# Mutational analysis of a minibinder against sulfurtransferase TusE

The target was the sulfurtransferase TusE from Gammaproteobacteria.

Target sequence: MQGIVLTPAHFEILELARSFFFEYGFSPSSRPLSKYISEKKGFEKSRSIYLLSLFPQQPAILIAKIAGLPKPKNCL

Starting binder sequence: MSEKELSKAQIELYEAAIKNWENQTPEQKERNKKFAEKYGGEDAGMNVISPEGAKEMKKYIKELKEKLKKEEY

Predicted complex (target, then binder):
Amino acid sequence: MQGIVLTPAHFEILELARSFFFEYGFSPSSRPLSKYISEKKGFEKSRSIYLLSLFPQQPAILIAKIAGLPKPKNCL
Amino acid sequence: MSEKELSKAQIELYEAAIKNWENQTPEQKERNKKFAEKYGGEDAGMNVISPEGAKEMKKYIKELKEKLKKEEY
């Protein structure tokens, strides 16, 4: 899983996840993460197919792991 | 990123999150708690939306610091 080459697009999402954690106090699962990304960066970057292209399989789990955040609940 | 580098980054991140949570107003804490309940955030164990979740984070930080201390010897 940690064989991903991190691009600026990856770091953009990782920073949003960290920002969510600081603002709301918990690691976001897919649904709240998508809403947060949509609010900050727009609908296209919030789409599951976009996130899967950057973080395969379970984006929310992988994002939390790479960002150093606690594991989110119900990591779908 | 090495396991040691990840542990140091997590300590910094989690301590900053705890400090930020401690500085939140009661209104902010209540709003965040309600938002987290909607999405199950409190069920993740470690968090900064409840005293219980913060206690888990502090315990994890202590364990990481002890692990790093042993690795320096």

All structures and binding changes described here were computed rather than measured.

## Trial 1: Y14L and A44Q

Binder Y14, in helix 1, lay against target G68, L69 and P70 and hydrogen-bonded to the G68 backbone, while loop residue A44 grazed target K71 and K73. With Y14L and A44Q, the predicted consequence was impaired binding, and the starting design remained the baseline.

L14 contacted target F21 and P70, Q44 made only glancing contacts, and binder N47 gained target F26. Losing the G68 hydrogen bond, along with a salt bridge from binder D43 to target K73, may explain the decline.

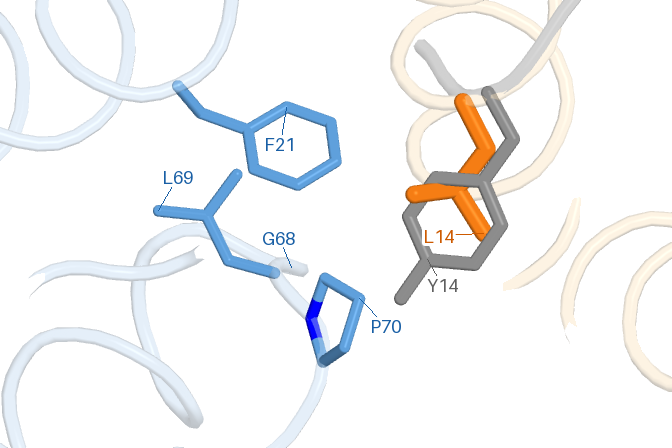
Y14L beside target F21, G68, L69 and P70, with the old side chain gray, the new one orange and target residues blue. Dashes in these pictures mark polar contacts in a single prediction; the text follows the consensus of the predictions, so the two can differ.

## Trial 2: Y39W and I49F

In binder helix 2, Y39 touched target F26, R31 and P32 and hydrogen-bonded to target K35; loop residue I49 rested on target G25. Y39W and I49F made the design bind worse in prediction. The variant could not be placed reliably, so crowding by the larger rings was only a possible cause.

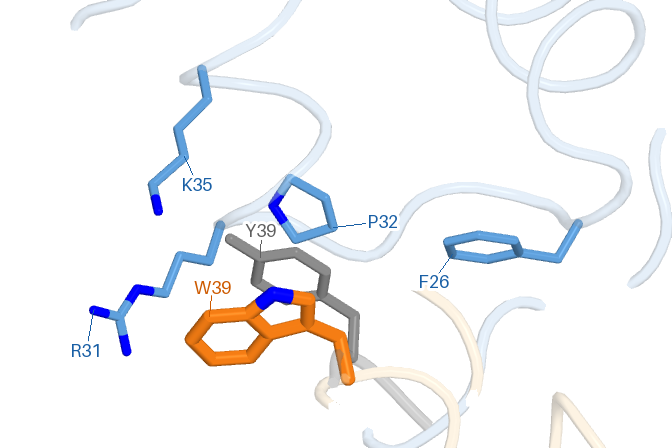
Y39W, overlaid on the baseline pose, with target F26, R31, P32 and K35.

## Trial 3: Q24P and D43Y

Both mutations fell in binder loops, where Q24 brushed target E23 and D43 formed a salt bridge with target K73. The Q24P/D43Y variant was predicted to be a much weaker binder than the baseline. Its position on the target was uncertain, but proline may have strained its loop, or tyrosine may have been too bulky beside K73.

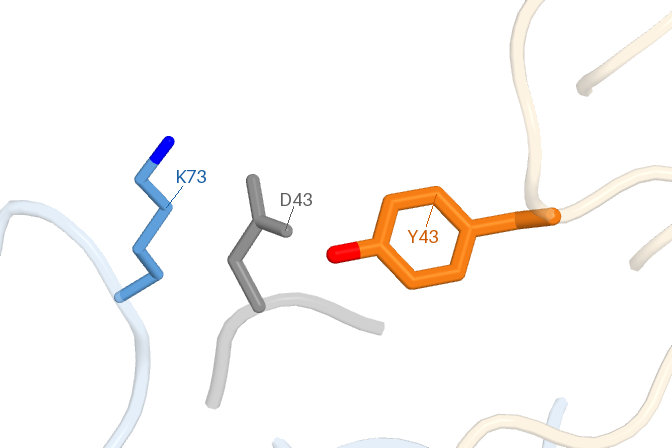
D43Y, overlaid on the baseline pose, with target K73.

## Trial 4: A17S and Y39E

Binder A17, in helix 1, sat against target F21, and Y39 spanned target F26, R31, P32 and K35. Evaluated together, A17S and Y39E helped predicted binding, and the variant became the baseline.

S17 retained the F21 contact. E39 still touched F26 and P32 but exchanged the K35 hydrogen bond for a salt bridge with R31. Binder L13 and V48 also gained contact with F21, while V48 lost its packing against target G25. An acidic group plausibly suited the basic surroundings of R31, although neither mutation was tested alone.

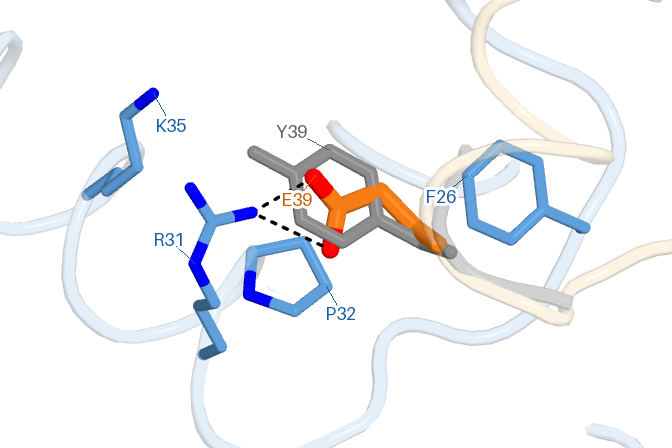
Y39E with target F26, R31, P32 and K35.

## Trial 5: S17A and M46E

Binder S17 touched target F21, and loop residue M46 lay against target P70. The binder was changed by S17A and M46E, and a large predicted impairment followed.

Both new residues kept the same partners, so the contacts did not explain the result. Placing a charge against the nonpolar proline ring may have been costly, and reverting the serine may also have contributed.

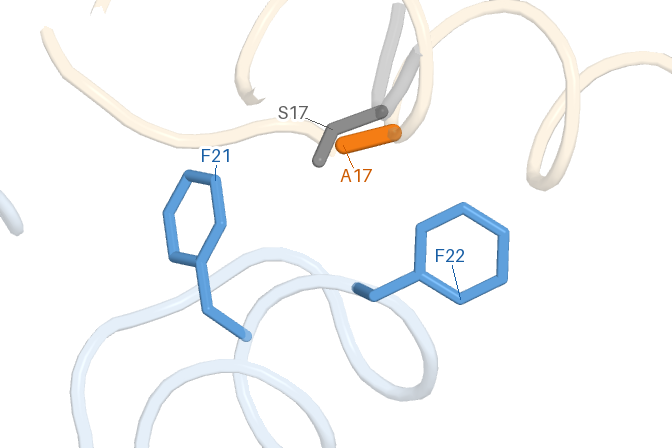
S17A with target F21 and F22.

## Trial 6: L13A and V48G

Binder L13, in helix 1, contacted target R18 and F21. Loop residue V48 also touched F21 and shared a backbone hydrogen bond with target G25. L13A and V48G were predicted to make the design bind far worse. No dependable complex emerged, but shortening both side chains probably removed hydrophobic cover from F21, and glycine may have loosened the loop.

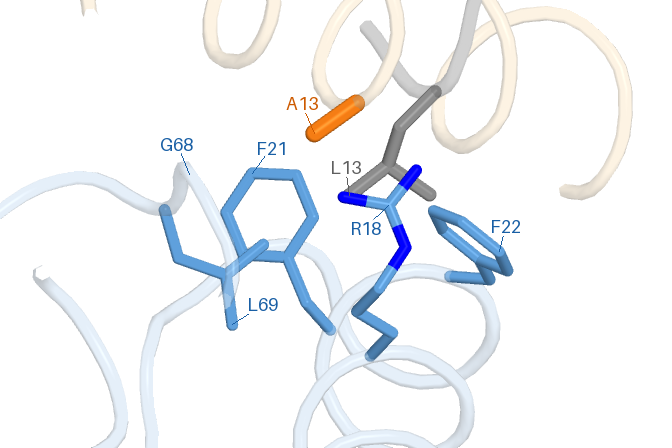
L13A with target R18, F21, F22, G68 and L69.

## Trial 7: Q10Y and D43E

Binder Q10, in helix 1, rested on target G68, and D43 lay against target K73. The Q10Y/D43E variant was a far weaker predicted binder than the baseline, with no well-defined binding mode. A rigid ring may have fitted poorly against the backbone at G68, or the longer acid may have misplaced its charge.

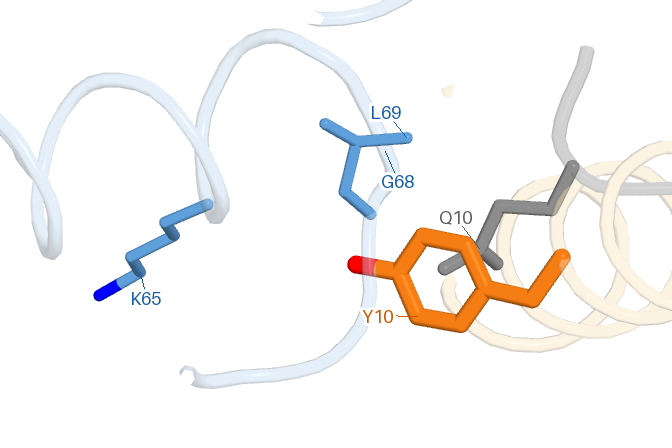
Q10Y with target K65, G68 and L69.

## Trial 8: S17N and N32L

Binder S17 faced target F21, while N32, in helix 2, contacted target Y24. Binding was computed for S17N with N32L, which hurt it greatly. The new contacts could not be assigned. Asparagine may have been too large for a site that had held alanine or serine, and leucine lacked the polar amide of N32.

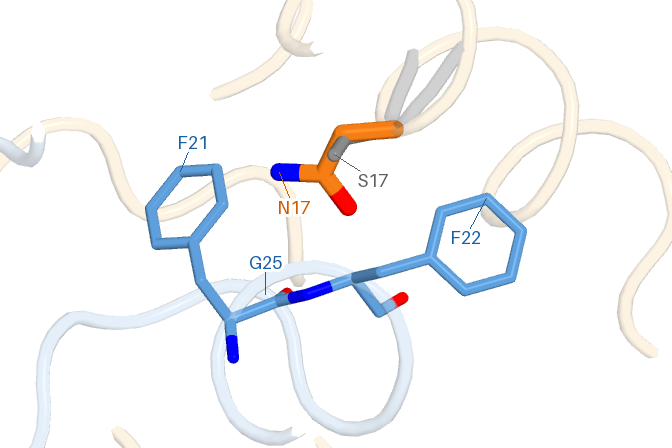
S17N, overlaid on the baseline pose, with target F21, F22 and G25.

## Trial 9: Y14F and F35I

Binder Y14 touched target F21 and P70 and hydrogen-bonded to the G68 backbone. F35, in helix 2, sat among target F20, Y24 and F26. Introducing Y14F and F35I led to severe impairment of predicted binding and an uncertain placement. Loss of the tyrosine hydroxyl, of the ring facing the target's aromatic cluster, or of both could have been responsible.

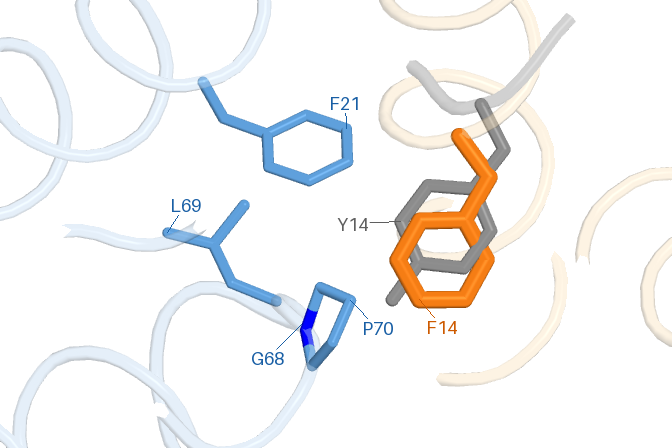
Y14F, overlaid on the baseline pose, with target F21, G68, L69 and P70.

## Trial 10: A9V and N47T

Binder A9, in helix 1, only just reached target R18, and loop residue N47 skimmed target G25. A9V and N47T made the design bind better in prediction, and both were carried into the baseline.

V9 stayed peripheral, near target R18 and A67, whereas T47 settled against target F26. Binder Q10 gained a hydrogen bond to the target G68 backbone. The branched threonine may have steadied the loop against F26, but its share of the gain was not isolated.

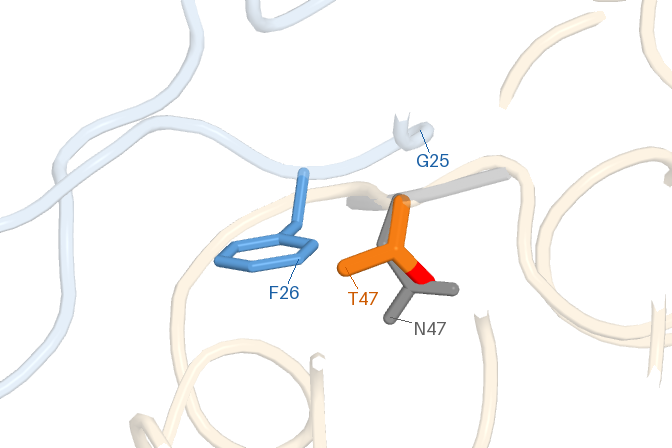
N47T with target G25 and F26.

## Trial 11: A36N and T47H

Binder A36, in helix 2, and T47 both lay against target F26. The A36N/T47H variant was expected to be a much weaker binder than the baseline. Its modelled arrangement was unreliable, though two larger polar side chains plausibly disturbed the close fit around the F26 ring.

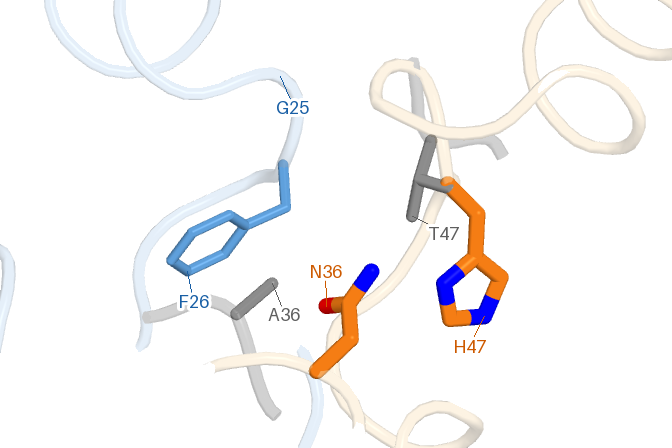
T47H and A36N, overlaid on the baseline pose, with target G25 and F26.

## Trial 12: L6Q and N20Q

In binder helix 1, L6 grazed target G68, while N20 touched target F22 and hydrogen-bonded to its backbone. On evaluation, L6Q with N20Q sharply hurt predicted binding and left the contacts unresolved. The extra methylene of Q20 may have pushed its amide out of bonding position, although an effect of L6Q could not be excluded.

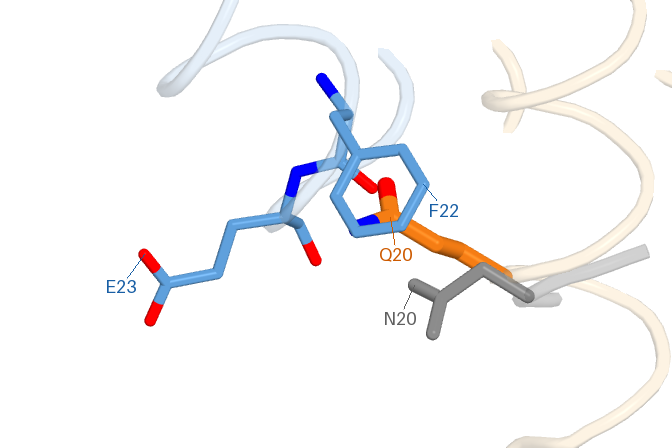
N20Q, overlaid on the baseline pose, with target F22 and E23.

## Trial 13: Y14L and E39D

Binder Y14 linked target F21, P70 and the G68 backbone. E39 contacted target F26 and P32, without the R31 salt bridge in this baseline. The binder received Y14L and E39D, and modelled binding was heavily impaired. No trustworthy pose was obtained. Leucine could not supply the G68 hydrogen bond, and aspartate, despite keeping the charge, may have been too short to reach F26 and P32.

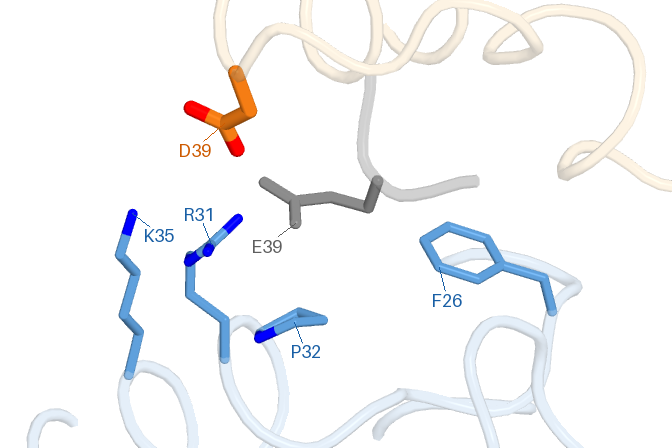
E39D, overlaid on the baseline pose, with target F26, R31, P32 and K35.

## Trial 14: Y14L and A16V

Binder Y14 engaged target F21, G68 and P70, and nearby A16 rested on target F22. Y14L and A16V were computed to make the design bind far worse, and its orientation was uncertain. Valine may have crowded F22 or destabilized the helix. Every variant lacking Y14 had declined, which suggested a role for its hydroxyl, though each carried a second mutation.

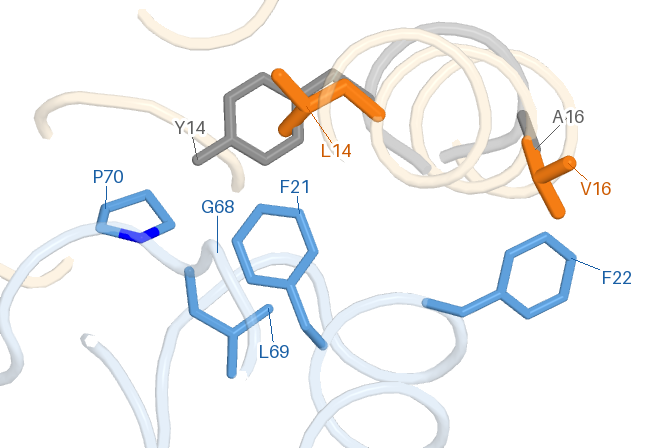
Y14L and A16V, overlaid on the baseline pose, with target F21, F22, G68, L69 and P70.

## Trial 15: V48L and I49H

Binder V48 touched target F21 and bonded through its backbone to target G25, on which binder I49 also rested. The V48L/I49H variant was about equal to the baseline in predicted binding and was not carried forward.

L48 kept the backbone bond and shifted its packing to G25. H49 contacted target F26 and hydrogen-bonded to the target Y24 backbone, and binder S17 gained target F22. The new contacts may have offset those lost.

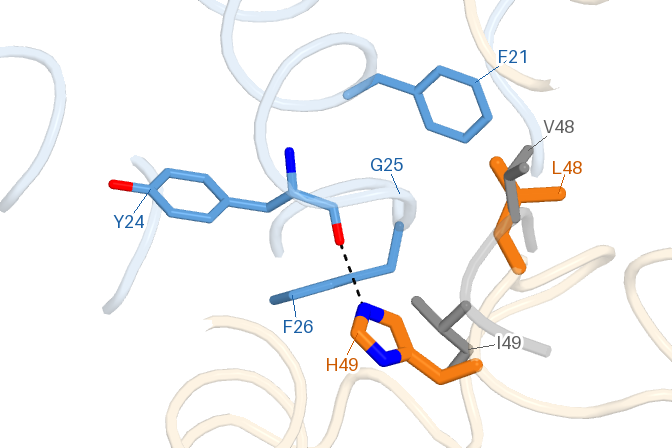
I49H and V48L with target F21, Y24, G25 and F26.

## Trial 16: M1Y and F35V

The binder's N-terminal M1 brushed target R18 and I66, and F35 lay against target F20, Y24 and F26. Binding was modelled for M1Y with F35V, which hurt it severely.

Y1 reached target L6 and F11, but V35 retained only F26. Valine was probably too small to span the aromatic cluster, consistent with the decline of the variant carrying F35I, though M1Y may also have contributed.

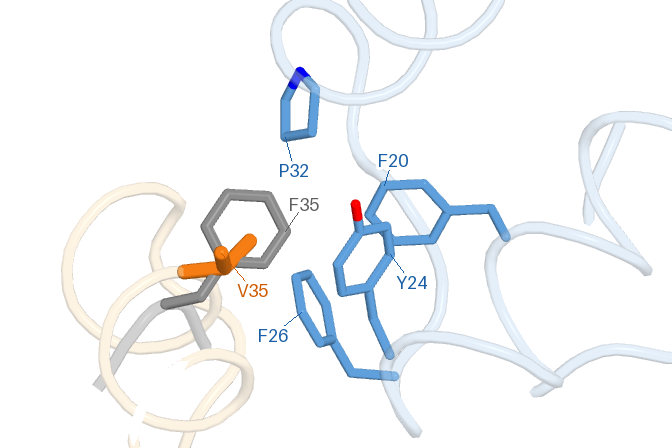
F35V with target F20, Y24, F26 and P32.

## Trial 17: A36T and E39V

Binder A36 and E39 both touched target F26, and E39 also reached target P32. After the change to A36T and E39V, predicted binding was greatly impaired, and the complex was poorly defined. Two β-branched residues, which tend to disfavor helices, may have distorted helix 2 where it met F26.

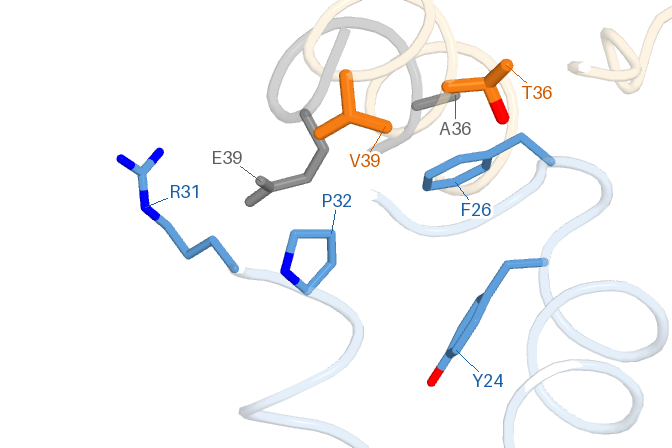
E39V and A36T, overlaid on the baseline pose, with target Y24, F26, R31 and P32.

## Trial 18: D43Q and A44G

Binder D43 formed a salt bridge with target K73, and A44 now rested on target P72. D43Q and A44G were predicted to make the design bind better, and the variant became the baseline.

Q43 stayed against K73 without a salt bridge, and G44 only skimmed target K71, P72 and K73. These contacts did not account for the gain. Glycine may have let the loop adjust, since binder G45 shared a backbone hydrogen bond with target K71 in the resulting complex.

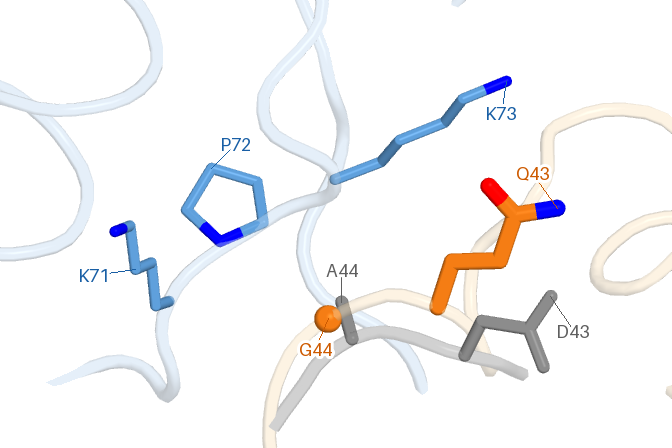
A44G and D43Q with target K71, P72 and K73.

## Final design and target preferences

The best design was that of trial 18, which carried A9V, A17S, Y39E, D43Q, A44G and N47T. It was predicted to bind far better than the starting design, with a confidently modelled interface.

Final binder sequence: MSEKELSKVQIELYEASIKNWENQTPEQKERNKKFAEKEGGEQGGMTVISPEGAKEMKKYIKELKEKLKKEEY

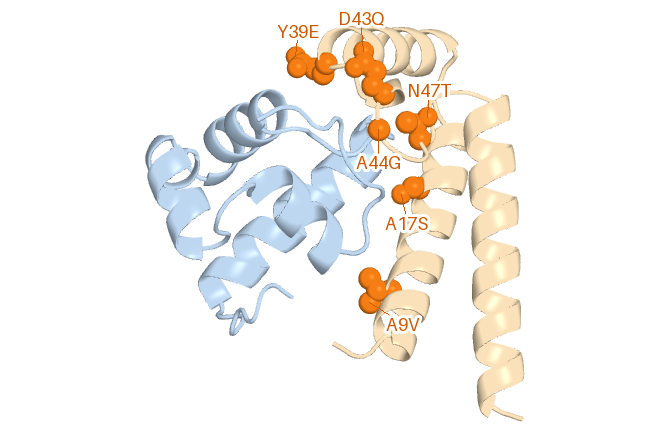
The final complex, with the target pale blue, the binder pale orange and side chains that differ from the start as orange spheres.

Because mutations came in pairs, preferences at single positions remained inferences. The predictions favored close packing around the target's aromatic residues. Binder L13, Y14, S17, V48 and M57 surrounded target F21, and A16 met target F22. Binder F35 spanned target F20, Y24 and F26, with A36, E39 and T47 also against F26. The favored side chains were large and hydrophobic at 13, aromatic at 35, and small at 16, 17 and 36, with glutamate at 39 and threonine at 47.

The predictions also favored hydrogen bonds to the target backbone, from binder Q10 and Y14 to G68, N20 to F22, N32 to E23, G45 to K71 and V48 to G25. Salt bridges appeared dispensable, as none remained in the final interface. Beside target P70 to K73, the preferred binder loop had neutral glutamine at 43, glycine at 44 and nonpolar methionine at 46, while leucine at 48 with histidine at 49 was tolerated.

The disfavored variants were those that replaced binder Y14, trimmed the hydrophobic side chains at 13, 35 or 48, enlarged the small residues facing the target's rings, placed an acid at 46, or altered the reach of N20 or E39.